Biochemist: The target is a glyoxalase/bleomycin resistance protein/dioxygenase superfamily protein from Thermoactinomycetaceae.

Target sequence: MIQVHFSHLDYNVADLEEALSFYKPLMAFLGFQMEVRQPEWVLFGNGRMKLCLVQCEERYRDAGFHRKRPGLNHIAFQADSAVAVDQVADFLRQRGISLLYDSPGNFDSQREYYAVFFEDPFRLKLEVVYSPDYL

Starting minibinder: GLVKKLKKIMEKQFKGLEPFVIVKRPSENKIVIEVKMNIEPEEIPETEKAVDKSLEKLKKEMPDYKVTAKKDVKELKNGGINYFVDFILEKK

Co-folded model of the target and the binder:
């Protein structure tokens, strides 16, 4: 039986420089390093997975992103503790980033699921969650 | 059980609005159903209808309880609308 792991995600953004203003400090705070910076794409890694931001070509920009259309609803990162989730929330608030659902809070009735939700500049939903039994 | 039933009812009532539904029992005589959504402005009429229908559904399903709703609605700078409703059930 072969086994695989989630390796990387390439995410096309409308404006790479706008994306970097948001993701560079956030990804560093979440423990990622910027591994590659090119004019049209940037790669972040933490030794376990990678996120690549890719500049969308002009001819495809007008369609826009919306998380309720077919495609990507959100991305979640798992934290090691509820304190880490609170620290992410504080980081976001200090930068004027609105938190969805009045998070952080517990978002599951049956298991520990302490999460903060927010959006990037293009309204992709992002989540950082402590849920030790989730995986 | 009762918690799972109430959660399923609310998820159905708010289908399409991606609700987070948490059912709490703060006391033997009180149930609070928290429904948290982030919606677009054009979804407000649909959401308001879902709240009204949910009140009627809960009164029917839980006849021994007085059912009220408490809304908390906040427009976010760049994140749509945080639309929260708590359905408060208190035993008669």
């Amino acid at each position: 039986m072969i086994q695989v792991h989630f390796s990387h995600l390439d995410y096309n953004v409308a404006d790479l420089e706008e994306a970097l203003s948001f993701y560079k400090p956030l990804m560093a705070f979440l423990g990622f390093q910027m591994e590659v910076r090119q004019p049209e794409w940037v790669l972040f890694g933490n030794g376990r997975m990678k996120l690549c931001l890719v500049q969308c070509e002009e001819r495809y920009r007008d369609a826009g992103f919306h998380r309720k259309r077919p495609g990507l609803n959100h991305i979640a990162f798992q934290a090691d503790s509820a304190v880490a989730v609170d620290q992410v929330a504080d980081f976001l608030r200090q930068r004027g980033i609105s938190l969805l659902y009045d998070s952080p809070g517990n978002f599951d009735s049956q298991r520990e699921y302490y999460a903060v939700f927010f959006e990037d500049p293009f309204r992709l939903k992002l989540e950082v969650v402590y849920s030790p039994d989730y995986l | 059980g009762l918690v799972k039933k109430l959660k399923k009812i609310m998820e159905k009532q708010f289908k399409g609005l991606e609700p987070f539904v948490i059912v709490k029992r703060p006391s033997e005589n009180k149930i609070v159903i928290e429904v948290k959504m982030n919606i677009e402005p054009e979804e407000i009429p649909e959401t308001e209808k879902a709240v009204d229908k949910s009140l009627e559904k809960l009164k029917k399903e839980m006849p021994d309880y007085k059912v009220t709703a408490k809304k908390d609605v906040k427009e976010l700078k760049n994140g749509g609308i945080n639309y929260f409703v708590d359905f408060i059930l208190e035993k008669k």

Structural biologist: All the structures and outcomes here come from computation, not from experiment.

Biochemist: The first mutation is M37->F, in the binder's second strand, where methionine only grazes target Y101. With the starting design as the reference, should I expect this to leave binding intact, or change it?

Structural biologist: Leave it intact, by the prediction, so the reference stays. Phenylalanine also just brushes Y101, which suggests that the ring finds little extra surface to cover.

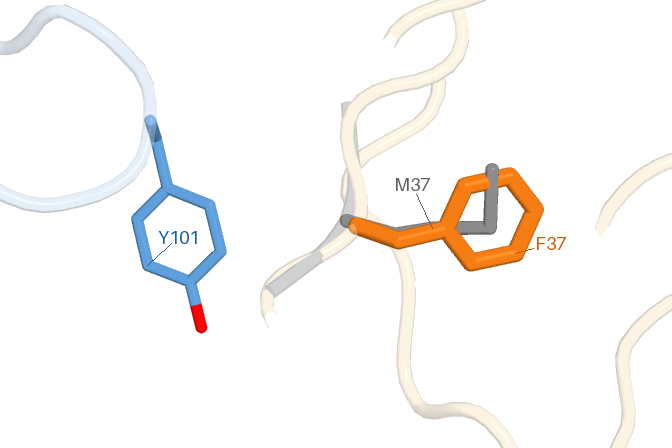
M37->F beside target Y101, with the old side chain in gray, the new one in orange and the target in blue. Each close-up shows one of several predicted models, with close polar atoms joined by dashes; the text follows the consensus of the predictions, so the two can differ.

Biochemist: Binder K4, in the first helix, has no lasting contact with the target. Is predicted binding stronger or weaker with K4->R?

Structural biologist: Neither; about equal, and the mutation is not kept. Arginine preserves the positive charge and likewise finds no regular partner.

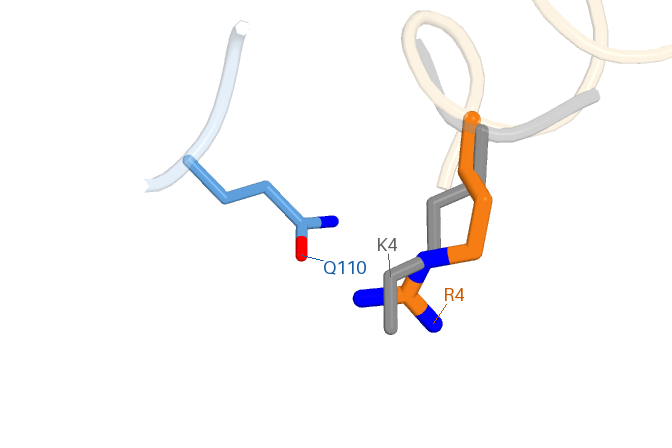
K4->R, shown with target Q110.

Biochemist: E18->Q removes the charge from a binder loop residue that hydrogen-bonds to target N73. What is the prediction for complex formation?

Structural biologist: It comes out essentially unaffected, so E18 stays. Glutamine's amide also bonds to N73, which probably explains why the charge is dispensable in this design.

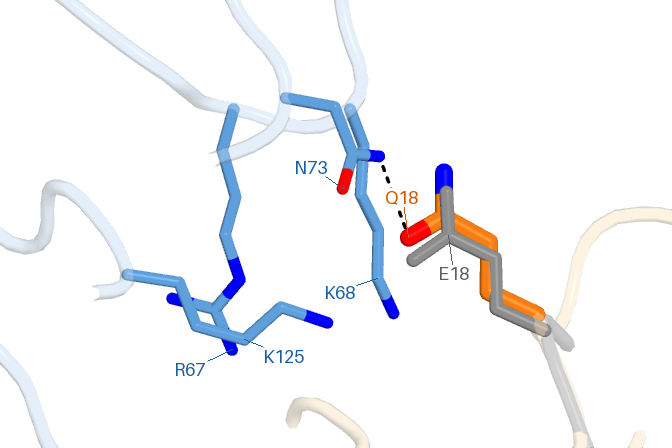
E18->Q among target R67, K68, N73 and K125.

Biochemist: K7->E reverses a charge in the binder's first helix, where lysine has no stable hold on the target. Would that disrupt binding?

Structural biologist: No, it is predicted to enhance binding, and this variant becomes the reference. E7 hydrogen-bonds to target S109. A carboxylate can accept hydrogen bonds where lysine's charged amine cannot, a plausible source of the gain.

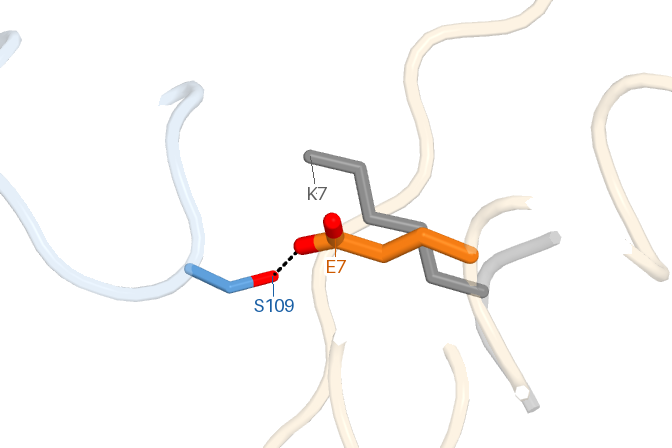
K7->E with target S109.

Biochemist: Next is N38->F/N82->T. Binder N38, in the second strand, hydrogen-bonds to target R67 and rests against Y101. Binder N82, in the fourth, bonds to the target backbone at L99 and Y101 and touches L100. Does binding improve on the reference?

Structural biologist: No, predicted binding declines, and both mutations are dropped. F38 lies against target L100, Y101 and E119 but lacks the bond to R67, while T82 keeps the backbone bond to Y101 and loses that to L99. The missing polar contacts may outweigh the new packing, though neither mutation can be blamed alone.

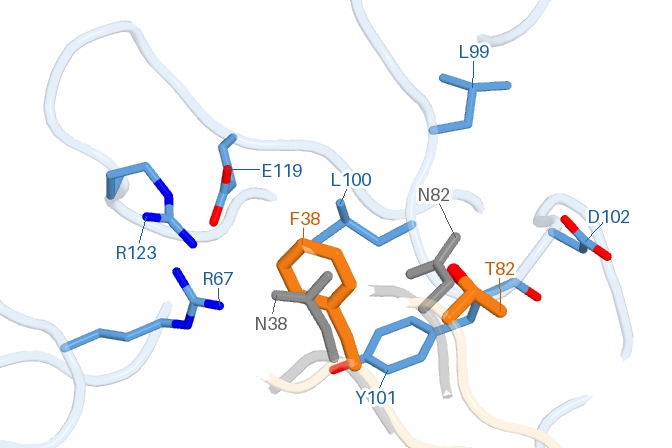
N38->F/N82->T amid target R67, L99, L100, Y101 and E119.

Biochemist: N38->Y replaces that same asparagine, next to target R67 and Y101, by itself. Should I expect binding to hold or to change?

Structural biologist: To change for the better, in the model, making this the new reference. Y38 nestles against target R67, L100, Y101 and E119, hydrogen-bonds to E119 and R123, and bonds to R67 through its backbone. Binder E18 also gains a salt bridge to R67. Tyrosine seems suited to this mixed patch, with a ring for the nonpolar surface and a hydroxyl for the charged groups.

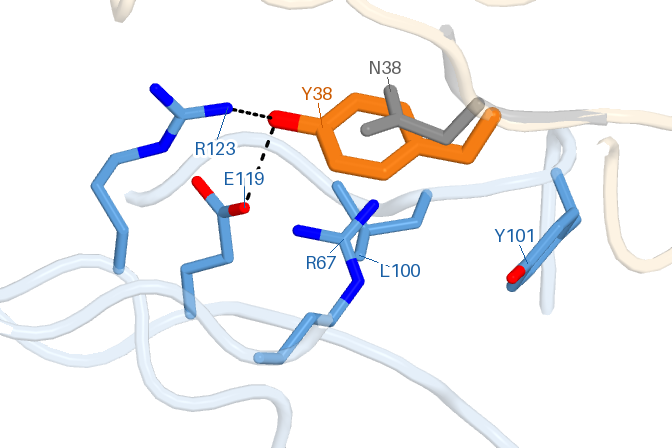
N38->Y with target R67, L100, Y101, E119 and R123.

Biochemist: Binder E18 now forms salt bridges with target R67 and K125, leans on K68 and bonds to N73. Which describes binding for E18->Y, stronger or weaker?

Structural biologist: Weaker, as computed, so glutamate remains. Of those contacts, tyrosine retains only the packing against K68. Since glutamine is tolerated in the earlier design, the cost may reflect bulk and the lost N73 bond as well as charge.

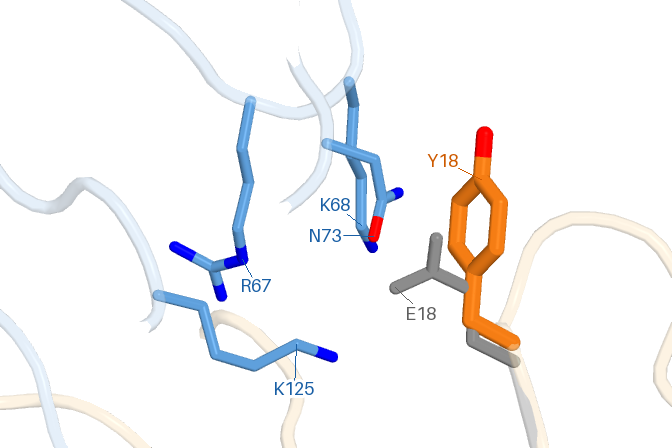
E18->Y near target R67, K68, N73 and K125.

Biochemist: M37->L/F84->N alters the methionine that skims target Y101, along with a fourth-strand phenylalanine lying against target Y101 and D102. Predict the effect on complex formation.

Structural biologist: It is predicted to be strongly favoured, and both mutations enter the reference. L37 still hardly reaches Y101, whereas N84 hydrogen-bonds to its backbone. Binder K36 gains packing against target F107, and binder K74 forms a salt bridge with target D102, although binder D72 also comes near that negative charge. A small amide may suit this loop's exposed backbone better than a ring does, but no variant separates the two mutations.

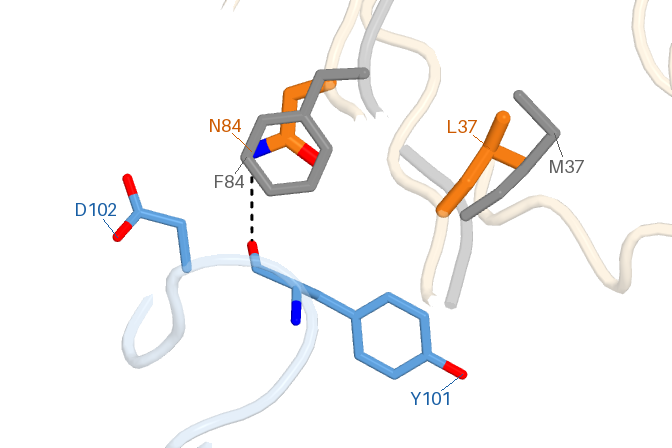
M37->L/F84->N beside target Y101 and D102.

Biochemist: Binder F20, in the first strand, sits against the target's aromatic Y101, F107 and F117. Would F20->Y disrupt binding?

Structural biologist: No, modelled binding looks undisturbed, and the reference stands. Tyrosine meets the same rings, and its hydroxyl apparently adds little.

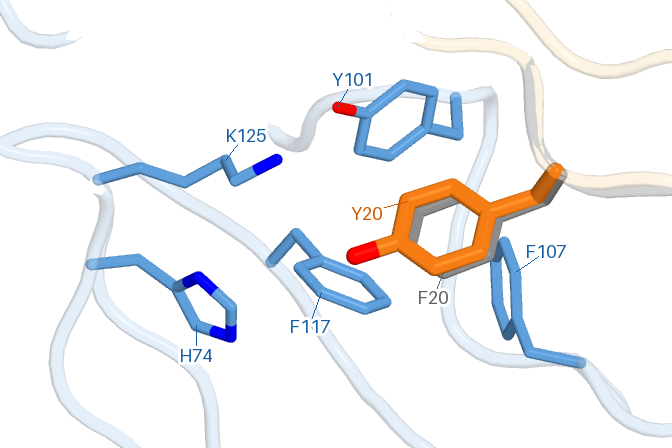
F20->Y among target H74, Y101, F107, F117 and K125.

Biochemist: Further along that strand, I22 contacts target F107 and D108. Compared with the reference, does I22->F improve binding?

Structural biologist: No, predicted binding falls sharply, so isoleucine stays. F22 touches the same residues plus target N106, but binder V23 loses its backbone bond to target S109, and binder K36 and N84 lose contacts with target Y101. The larger side chain probably pushes the surrounding interface out of position.

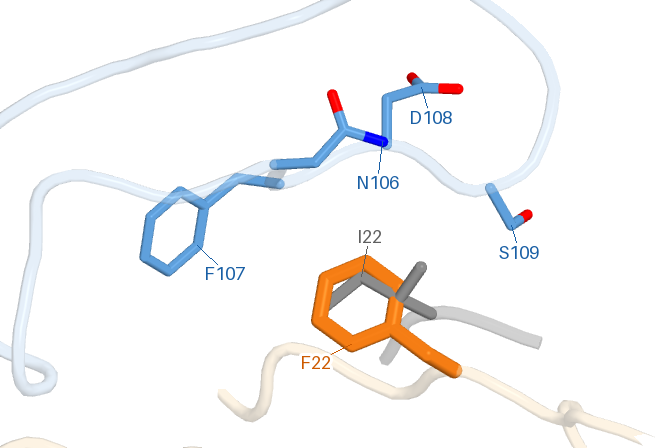
I22->F with target N106, F107, D108 and S109.

Biochemist: K4->Q neutralizes the first-helix lysine that has no consistent target partner. Should I expect any change in binding?

Structural biologist: Binding is expected to stay intact, and the reference is unchanged. Q4 makes only glancing contact with target Q110. With arginine also making no clear difference, this position looks peripheral.

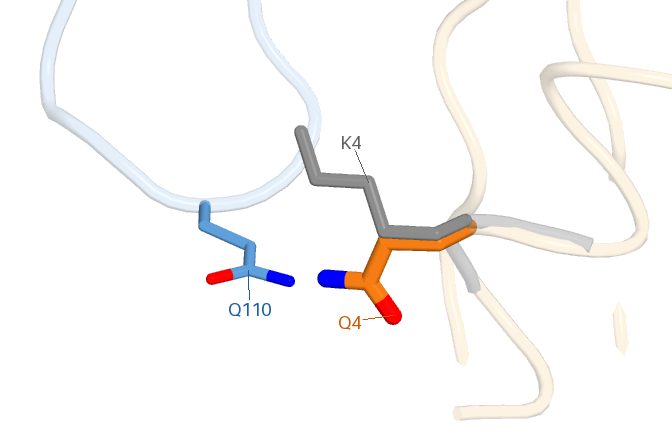
K4->Q, shown with target Q110.

Biochemist: Y38->K replaces the tyrosine that packs against target R67, L100, Y101 and E119 and bonds to E119 and R123. Stronger or weaker binding?

Structural biologist: Much weaker, in the prediction, and Y38 is retained. Lysine forms a salt bridge with E119 and still touches L100 and Y101, but it brings a positive charge close to R67 and R123. That repulsion and the loss of the ring likely outweigh the bridge.

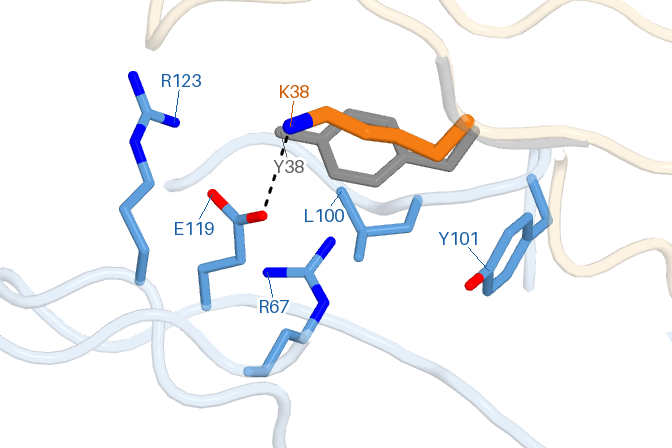
Y38->K amid target R67, L100, Y101, E119 and R123.

Biochemist: Binder E7 bonds to target S109. Binder K36, in the second strand, lies along target Y101 and F107 and bonds to the backbone of N106. What does E7->L/K36->Y do to complex formation?

Structural biologist: Complex formation is predicted to be disfavoured, so the variant is set aside. L7 scarcely meets S109, and Y36 keeps the packing without the N106 bond. Either missing hydrogen bond could be responsible, or both.

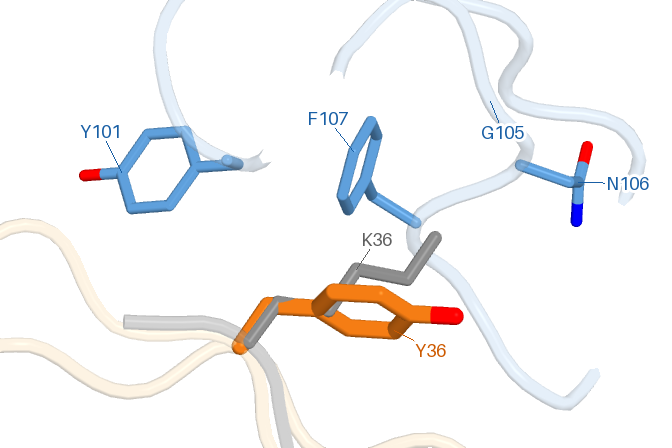
K36->Y with target Y101, G105, N106 and F107.

Biochemist: V23->E/Y38->L changes a first-strand valine whose backbone bonds to target S109, plus the tyrosine bonded to target E119 and R123. Would this disrupt binding?

Structural biologist: Yes, computed binding is severely disrupted, and neither mutation is kept. E23 loses the S109 bond. L38 still contacts target R67, L100 and Y101 but has no hydroxyl for E119 and R123. Binder K74 and N84 also lose their links to target D102 and Y101, hinting at a wider shift. This variant alone cannot apportion the damage.

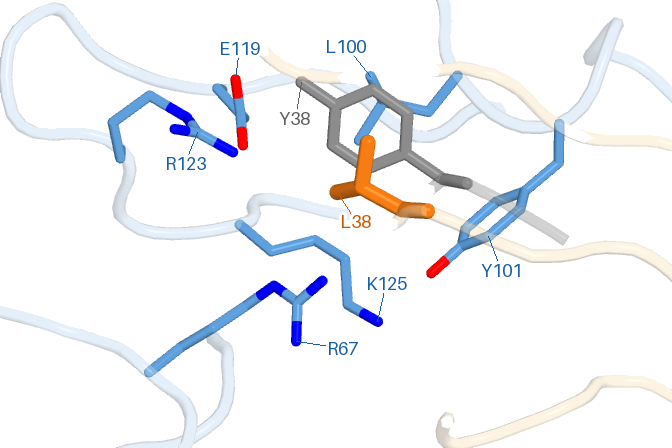
Y38->L among target R67, L100, Y101, E119, R123 and K125.

Biochemist: F20->W/V23->I enlarges both the ring facing target Y101, F107 and F117 and the valine bonded to target S109. Is binding better than in the reference?

Structural biologist: No, predicted binding is on a par, so the reference holds. W20 keeps the aromatic contacts and adds target Y113, while I23 preserves the backbone bond. The contacts do not explain why the added packing brings no net gain.

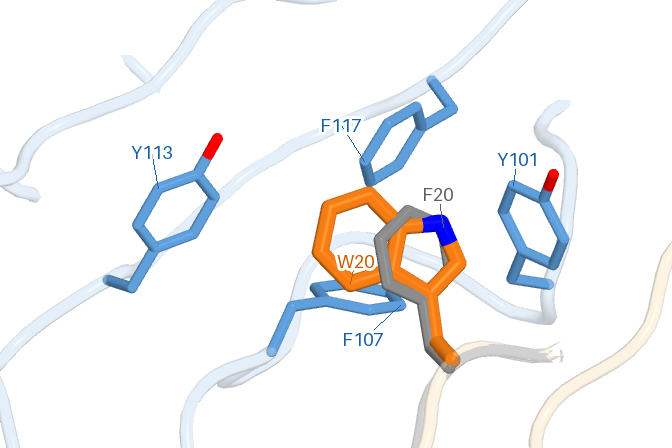
F20->W with target Y101, F107, Y113 and F117.

Biochemist: Now Y38->L comes alone, again removing the tyrosine that links target E119 and R123. Should I expect it to leave binding intact, or change it?

Structural biologist: Change it for the worse, by the prediction, so tyrosine stays. Leucine packs against target R67, L100 and Y101 without those hydrogen bonds, suggesting that nonpolar contact cannot replace them. The decline is smaller than with V23->E/Y38->L, which implies that V23->E adds harm in that pair.

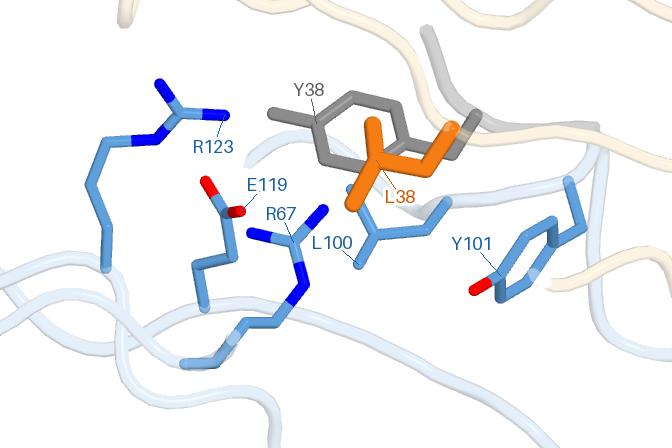
Y38->L beside target R67, L100, Y101, E119 and R123.

Biochemist: E7->H/K36->M replaces the glutamate bonded to target S109 and the lysine that touches target Y101 and F107 and bonds to N106. Is binding stronger or weaker?

Structural biologist: Weaker, as modelled, and the reference stays. H7 only brushes S109, and M36 keeps the packing but cannot donate the bond to N106. Binder N84 also loses its bond to Y101. Lost hydrogen bonds again seem the likely cause, though each mutation's share is unknown.

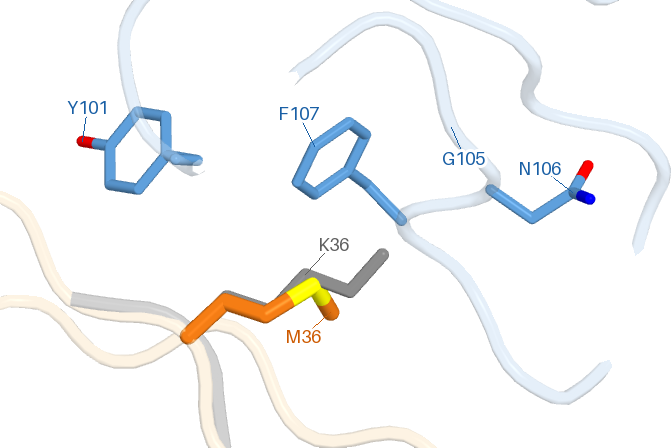
K36->M near target Y101, G105, N106 and F107.

Biochemist: Which design is best overall?

Structural biologist: The one carrying K7->E/M37->L/N38->Y/F84->N. It is predicted to bind far better than the start, and its interface is modelled with confidence.

Final sequence: GLVKKLEKIMEKQFKGLEPFVIVKRPSENKIVIEVKLYIEPEEIPETEKAVDKSLEKLKKEMPDYKVTAKKDVKELKNGGINYNVDFILEKK

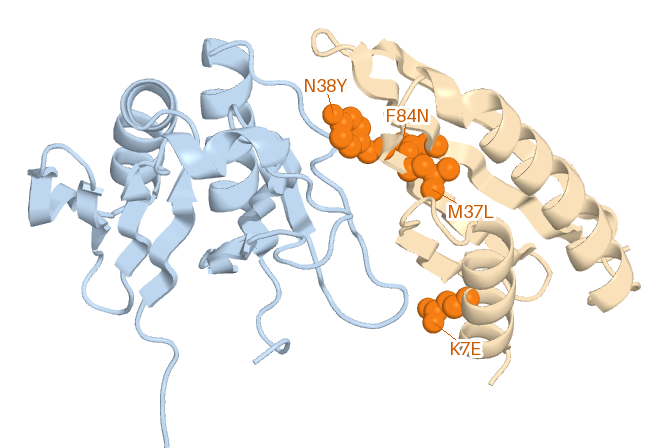
The final complex, with the target in pale blue, the binder in pale orange and the side chains that differ from the start as orange spheres.

Biochemist: So what does this target want from a binder?

Structural biologist: The predictions favour packing around target Y101, F107 and F117, surrounded by hydrogen bonds. On the binder, that means an aromatic ring at 20, a compact branched side chain such as isoleucine at 22, and valine or isoleucine at 23, whose backbone meets target S109. Position 38 does best with tyrosine, which covers target L100 and Y101 while bonding to E119 and R123.

They also favour binder glutamates at 7, for target S109, and at 18, for target N73 and its basic neighbours. Binder K36, N82 and N84 bond to the backbone of the target loop running from L99 to N106, though the evidence for these comes only from paired mutations. Binder positions 4 and 37 make little direct contact.

The changes to avoid are a bulky ring at 18 or 22, lysine or leucine at 38, and probably glutamate at 23. On this surface, extra packing is not reliably predicted to help, especially when it costs existing hydrogen bonds.